Q: The target is a TIGR00153 family protein from Gammaproteobacteria: MGTGFLGIFASSPFKPLQAHMQTVQSASLALVDFIDAVFAENWSKAEEAYQSIAHLESQADAQKKDIRLHLPKSLFMPVSRSDLLSLLAAQDKIANKAKDISGILLGRRLKFPENVQDEYRAFLNCCCQTIEQAMLAVGAFDELLETGFKGHEVKLVENMILTLDTLEDESDKLQRKLRAKLYEHEEQLNPVDAIFLYEVIKWTGDLADRAQHAGHCLQLLVAR

The starting design is a 91-residue minibinder: MSEIERLLKLLRVLARLFFILIEIRSDLRDLGDDVEDLKVEDEENAEEIKELLEEVESASKIIEILIEIVDVLIKAVIEEERREEREEGGQ

In silico complex, binder last:
């Protein structure tokens, strides 16, 4: 009932999904390196980090296309094809967003004011922790398949999703705090820079939102 | 509402549109991937999506130019206000 399907994927259908999510997490970590370079006003290093993000995003895109190409339509699979593709899409959008954030910042040489940089770092780190938690949850799913979807193991994945929800809630609190602090200094900024910084903050929060969405897609897979 | 306030409001709208167009581009790429997964006769839909991606990219460039124009206008209004203040206060 799943044996022939596993042979098609060389082992587990979720190993490629795990590998994709690891590439996605690597892109978010490279975004941290990018931000450190921006705060140091080292634009040469920021360019290098951007290229690393762009490469990882391209790698994730290639992994996604390979998974879509080789995912069978058969009923041999215990989970639906569409649910797997939804999880994959949710994962991939995280890498896309990391590239877009770094691209906007690099393209305009956009600088966060020094007095909000600590708040932005805390916010970004929380978003990256949310992505890491999503990766851990995706990784745990393969172990569920090996044990046959026992009820206590479903509960473990549900608890991991609760942790993910808590991290996303914390990211929302940090986002509000950051926006308030930026507003205190808004009149001292070039208007274009200020407006773009608010949008960059929103896009940074989308990292955590998209990681939480991937967790929701995983939860639906488990519940079947 | 002052002239600067109106220009800042316009700038905010243009920046929001620019960011929305980038997200539309991402959605169109996802749709293009879905079309590639479909069977025979999807080449017309794939070409239409490619054309839409080019149109979104062109719109993004136009919005970016408009943002730069508004930025120049804001700077000009600020400079005129500073000139008037120097003439009134620095005399």
């Amino acid at each position: 009932m799943g044996t022939g399907f596993l042979g098609i994927f060389a082992s587990s259908p979720f190993k490629p999904l795990q590998a994709h999510m690891q590439t996605v997490q690597s892109a978010s970590l490279a975004l941290v390196d990018f931000i450190d370079a921006v705060f140091a006003e080292n634009w040469s290093k920021a360019e290098e980090a951007y290229q690393s993000i762009a490469h990882l995003e391209s790698q994730a895109d290639a992994q996604k296309k390979d998974i879509r190409l080789h995912l069978p339509k058969s009923l041999f699979m215990p989970v639906s094809r569409s649910d797997l593709l939804s999880l994959l899409a949710a994962q991939d959008k995280i890498a896309n967003k990391a590239k877009d954030i770094s691209g906007i910042l690099l393209g305009r040489r956009l600088k966060f004011p020094e007095n909000v940089q600590d708040e932005y770092r805390a916010f970004l780190n929380c978003c990256c922790q949310t992505i890491e938690q999503a990766m851990l949850a995706v990784g745990a799913f393969d172990e569920l398949l090996e044990t046959g979807f026992k009820g206590h193991e479903v509960k473990l994945v549900e608890n991991m999703i609760l942790t993910l929800d808590t991290l996303e809630d914390e990211s929302d609190k940090l986002q509000r705090k950051l926006r308030a602090k930026l507003y205190e200094h808004e009149e001292q900024l070039n208007p274009v820079d200020a407006i773009f910084l608010y949008e960059v903050i929103k896009w940074t929060g989308d990292l955590a939102d998209r990681a939480q969405h991937a967790g929701h897609c995983l939860q639906l897979l488990v519940a079947r | 509402m002052s002239e600067i306030e109106r220009l800042l409001k316009l700038l905010r709208v243009l920046a929001r549109l620019f960011f929305i167009l980038i997200e539309i581009r991402s959605d169109l790429r996802d749709l293009g991937d879905d079309v590639e997964d479909l069977k025979v006769e999807d080449e017309e839909n794939a070409e239409e999506i490619k054309e839409l991606l080019e149109e979104v990219e062109s719109a993004s460039k136009i919005i970016e130019i408009l943002i730069e124009i508004v930025d120049v206008l804001i700077k000009a209004v600020i400079e005129e206000e500073r000139r008037e203040e120097r003439e009134e206060g620095g005399q």

How does it sit?

A: Its first helix does most of the work. Binder L8, L11, A15, F18, F19 and I22 cover a largely hydrophobic target patch that includes P191, V192, I195, F196 and W203. Farther along, binder aspartates pair with target K64, R68 and K93. From the second helix, I67 and D71 touch the patch. Every structure and binding effect discussed here is computed, not measured.

Q: The first trial is L11Y/F19R. Would it outcompete the starting design?

A: No, it is predicted to lose badly. Binder L11 originally rests against target P191, V192 and I195, and F19 against F196, E199 and W203. The variant cannot be placed reliably. Extra bulk or a charge may disrupt this patch, but neither change can be blamed alone.

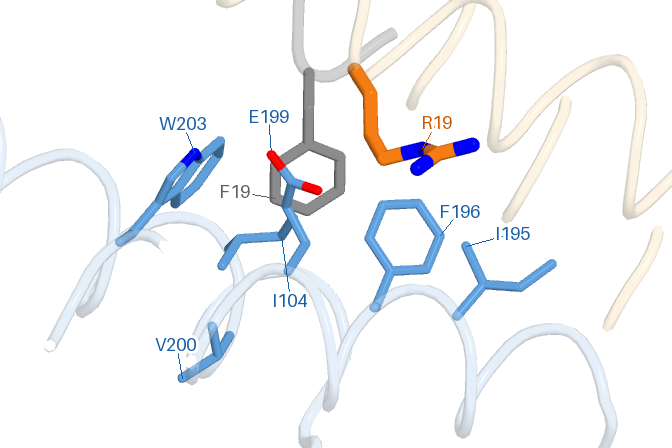
F19R is shown near target F196, E199 and W203, with the old side chain gray, the new one orange and target residues blue. Here and below, any dashes link polar atoms that lie close in one sampled model; some don't hold up in repeat predictions, and the text doesn't count them.

Q: If the starting design acquires only F19I, which way would binding move?

A: Downward, most likely, so the start remains the incumbent. The variant's placement is uncertain. In this design, isoleucine may be a poor substitute for a broad ring against target F196 and W203.

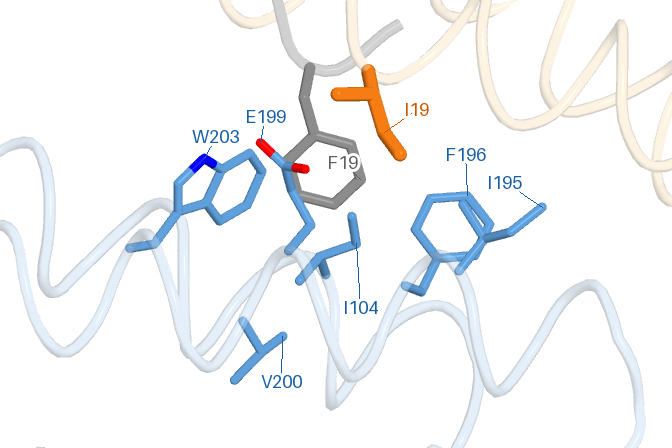
F19I is shown near target F196, E199 and W203.

Q: Is K39L worth pursuing?

A: Yes, it is predicted to bind better and becomes the incumbent. Binder K39 only grazes target K73, and leucine has no lasting partner, but the binder shifts. Its D33 settles against target R68 and its E41 pairs with R81, while its L11, D27 and D30 lose contacts with P191, K93 and K64, respectively. The benefit seems indirect.

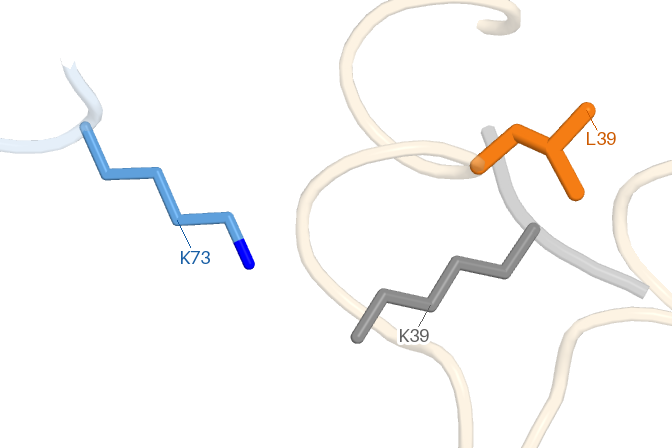
K39L is shown near target K73.

Q: Would D34Y outcompete the incumbent?

A: Plausibly not; they look evenly matched in the prediction. In the shifted pose, binder D34 merely brushes target R68, so there is little to lose, and tyrosine finds no stable partner.

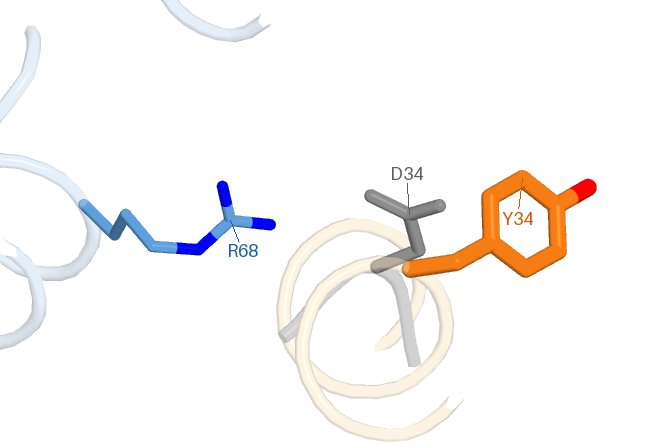
D34Y is shown near target R68.

Q: Suppose the incumbent acquires I22H. Where does binding go?

A: Probably nowhere; it is computed to stay flat. Histidine lies against target W203 as isoleucine does, suggesting that this contact tolerates some polarity.

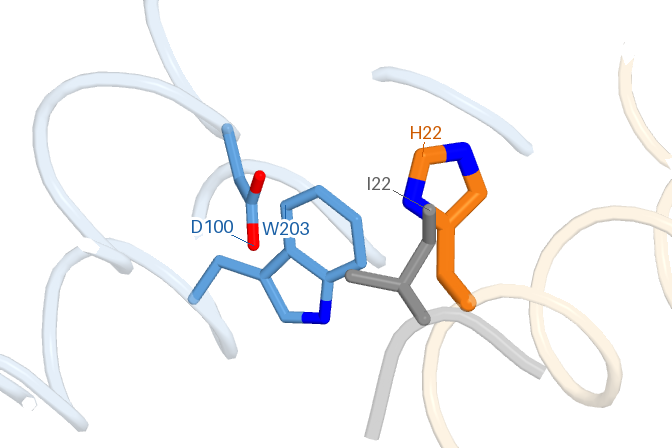
I22H is shown near target D100 and W203.

Q: Is V72G worth pursuing?

A: Not for binding, which is predicted to be unchanged. Neither residue at this second-helix position holds on to the target. The salt bridge from binder E41 to target R81 disappears at no evident cost.

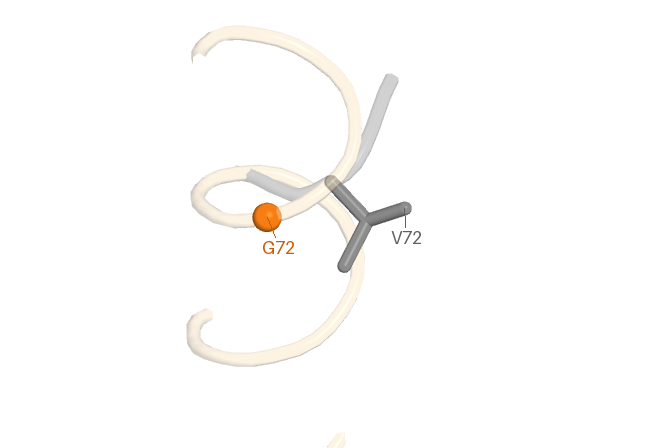
V72G is shown with no target residue close enough to draw.

Q: Would F19I/E36I beat the incumbent to the target?

A: Yes, it is expected to, and both changes carry forward. Binder I19 keeps target F196 and E199 but gives up W203. Binder E36 has no regular partner, whereas I36 nestles against target K65, R68 and L69. Elsewhere, binder A15 gains target I195 and D33 gains K64, though D33's backbone hydrogen bond with R68 and E41's bridge to R81 go.

Lysine and arginine have long carbon stems that suit a hydrophobic neighbour, so the new packing may outweigh the lost ring. That is an inference, since E36I is untested alone and the earlier F19I trial lacks K39L.

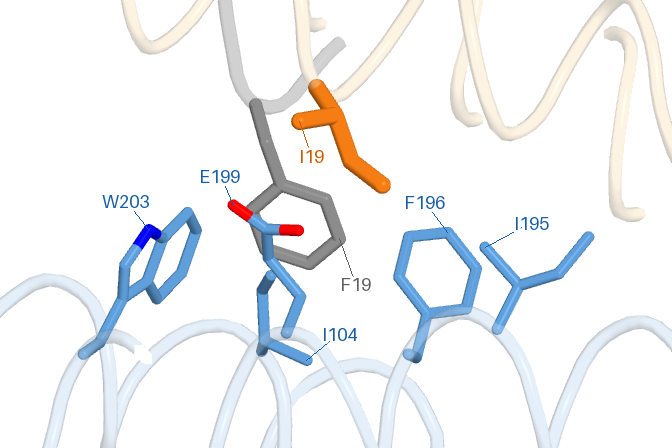
F19I is shown near target I195, F196, E199 and W203.

Q: With I22V added, which way would binding move?

A: Most likely it stays level in the prediction. The smaller valine still reaches target W203. Binder K75 gains a hydrogen bond to the backbone of target G107, without apparent benefit.

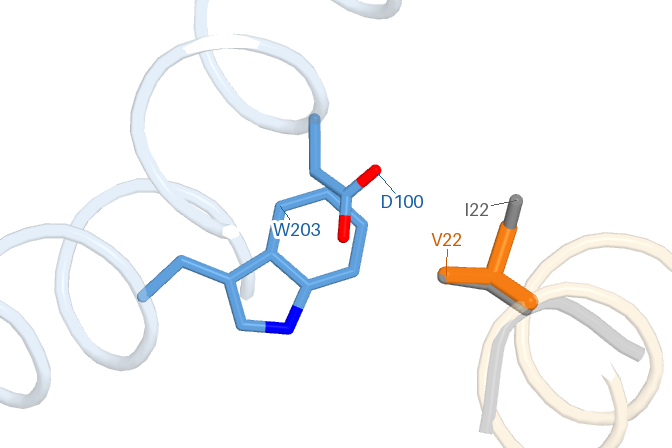
I22V is shown near target D100 and W203.

Q: Does V40Y merit pursuing?

A: No, its predicted binding is worse. Binder V40 touches target L69 and K73, with a backbone hydrogen bond to the latter. Tyrosine leans on target R81 instead, and binder E43 loses its salt bridge to K73. The ring may be too large for valine's spot.

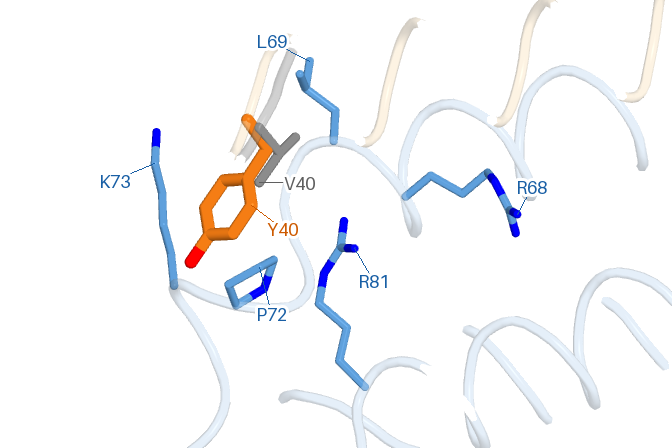
V40Y is shown near target L69, K73 and R81.

Q: Would R16K outcompete the incumbent?

A: Plausibly not; they are modelled as equals. Binder R16 pairs with target E199 in the starting design but has no persistent contact by now. Lysine keeps the charge and is equally unengaged.

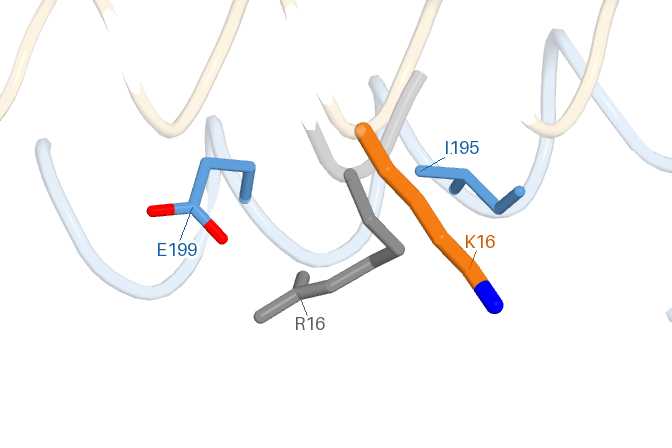
R16K is shown near target I195 and E199.

Q: If the incumbent takes on D71I, where does binding head?

A: Sharply downward, by the prediction. Binder D71, on the second helix, now forms a salt bridge with target R108. Isoleucine cannot make that pairing, which may be why the variant has no dependable pose.

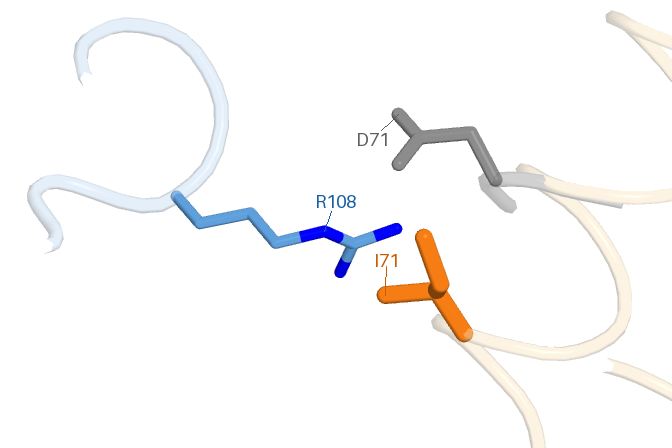
D71I is shown near target R108, with the variant laid onto the earlier design's pose.

Q: Is L11A worth pursuing?

A: Yes, it is computed to bind better and is kept. Binder L11 presses against target V192, while alanine hardly reaches it. Binder I78 now meets V192 and K75 bonds to the backbone of target G107, although R29 loses its salt bridge to target E57. A smaller side chain may let the second helix settle closer.

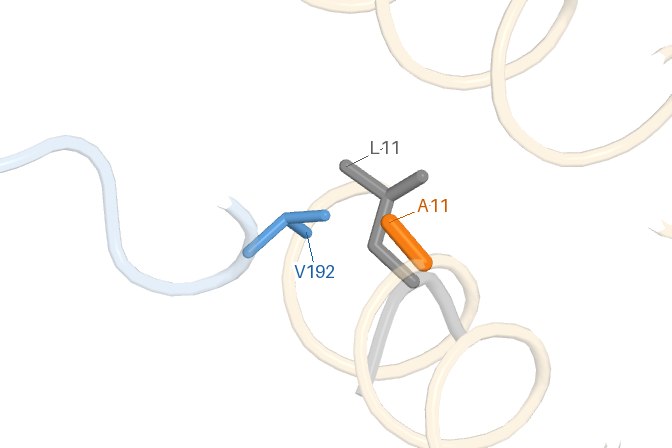
L11A is shown near target V192.

Q: Would F18I/E41D win against the incumbent?

A: Plausibly not; the prediction is about a draw. Binder position 18 keeps target F196 but lets go of I104, which binder I22 picks up, perhaps compensating. Binder R29 regains target E57. Position 41 only skims the target with either acid.

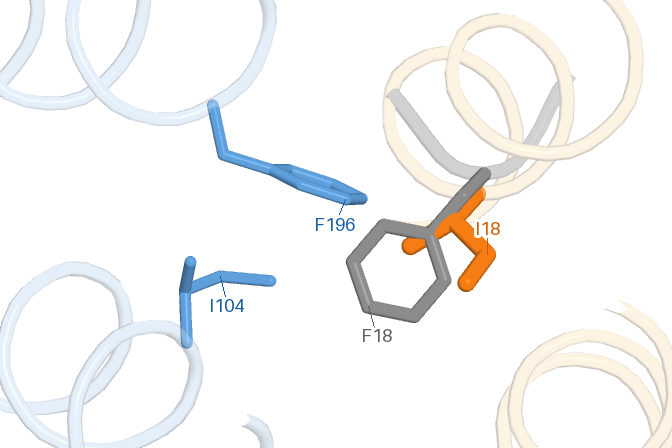
F18I is shown near target I104 and F196.

Q: Which way would A15Q move binding?

A: Downward, the prediction suggests. Binder A15 tucks against target I195 and F196. Glutamine keeps both and adds packing and a backbone hydrogen bond at target V192, but binder R12 loses target P191 and I19 loses F196. The longer side chain may prop its neighbours away.

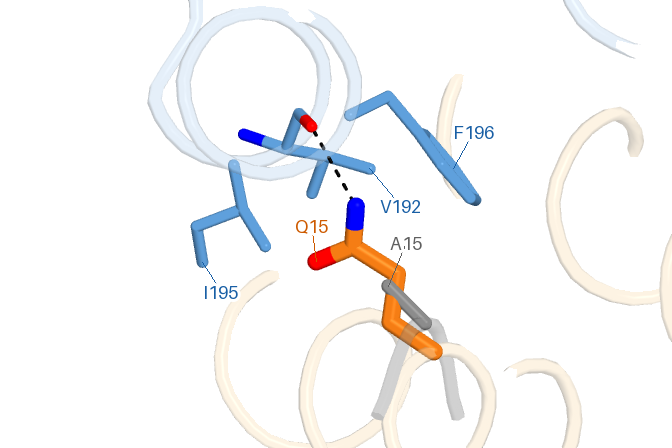
A15Q is shown near target V192, I195 and F196.

Q: Is R29Y/D33Y worth following up?

A: No, it is predicted to bind far worse. Binder position 29 trades its hydrogen bond and packing with target N96 for a hydrogen bond to K64. Binder Y33 still touches target K64 and R68 but lacks aspartate's salt bridges to them. Binder I36 loses target K65 and L69, and V40 also loses L69, while E23 gains a bridge to target K202. Lost charge pairing and added bulk could both contribute.

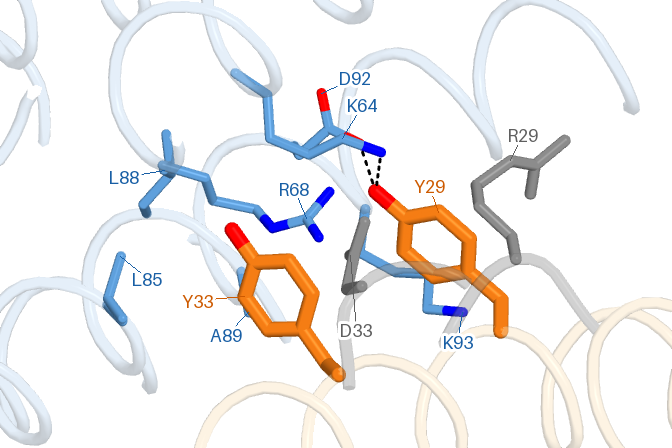
R29Y/D33Y is shown near target K64, R68, D92 and K93.

Q: Would R12M/R16Y outcompete the incumbent?

A: Yes, it is expected to, and it takes over. Methionine preserves binder R12's contacts with target P191 and I195, while Y16 adds a contact with I195 that R16 lacks. Uncharged side chains plausibly suit this greasy surface better, though their separate contributions are unknown.

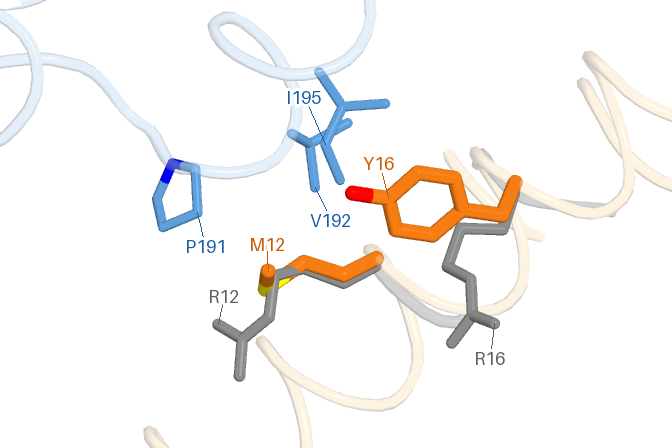
R12M/R16Y is shown near target P191, V192 and I195.

Q: Suppose the incumbent acquires E43P/I62N. How would binding move?

A: Probably not at all in the prediction, so the incumbent stays. Binder E43, in a loop, only brushes target K73, and proline makes no lasting contact. Position 62, on the second helix, has no regular target partner either way.

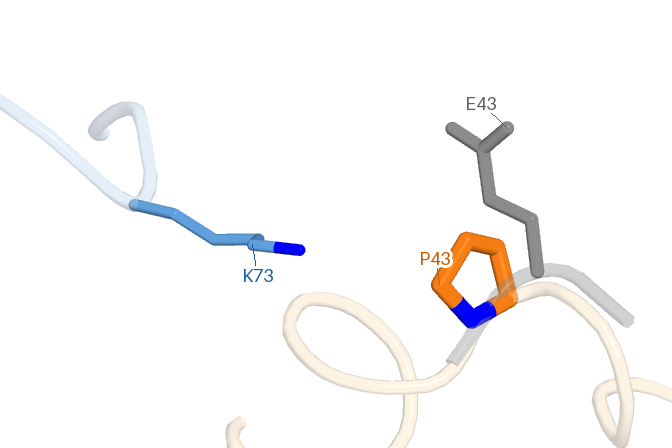
E43P is shown near target K73.

Q: Which design comes out best?

A: The one carrying L11A/R12M/R16Y/F19I/E36I/K39L. It is predicted to bind far better than the start, with a confidently modelled interface: MSEIERLLKLAMVLAYLFIILIEIRSDLRDLGDDVIDLLVEDEENAEEIKELLEEVESASKIIEILIEIVDVLIKAVIEEERREEREEGGQ

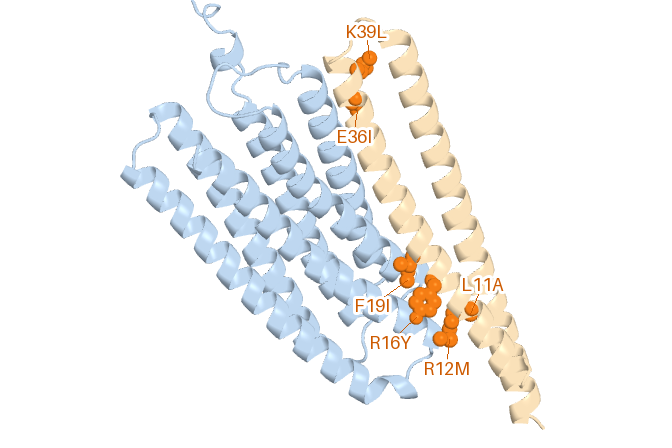
The final complex is shown with the target pale blue, the binder pale orange and side chains that differ from the start as orange spheres.

Q: What does this target want from a binder?

A: The predictions favor two hydrophobic contact zones with polar pairing between them. In one, binder M12, A15, Y16, F18, I19 and I22, helped by I74 and I78, cover the target surface around V192, I195, F196 and W203. Alanine is favored at binder 11 and 15, while 22 also accepts valine or histidine. In the other, the branched, nonpolar binder residues I36 and V40 meet target L69.

Along the helix, binder R25 pairs with target D100, D30 with K93, D33 with K64 and R68, and D37 with R68 and R81. Binder R29 hydrogen-bonds to target N96.

The predictions argue against glutamine at binder 15, tyrosine at 40 and isoleucine in place of D71, and against the pairs L11Y/F19R and R29Y/D33Y. They also favor judging each change in context, since F19I loses alone in the starting design yet belongs to the best one.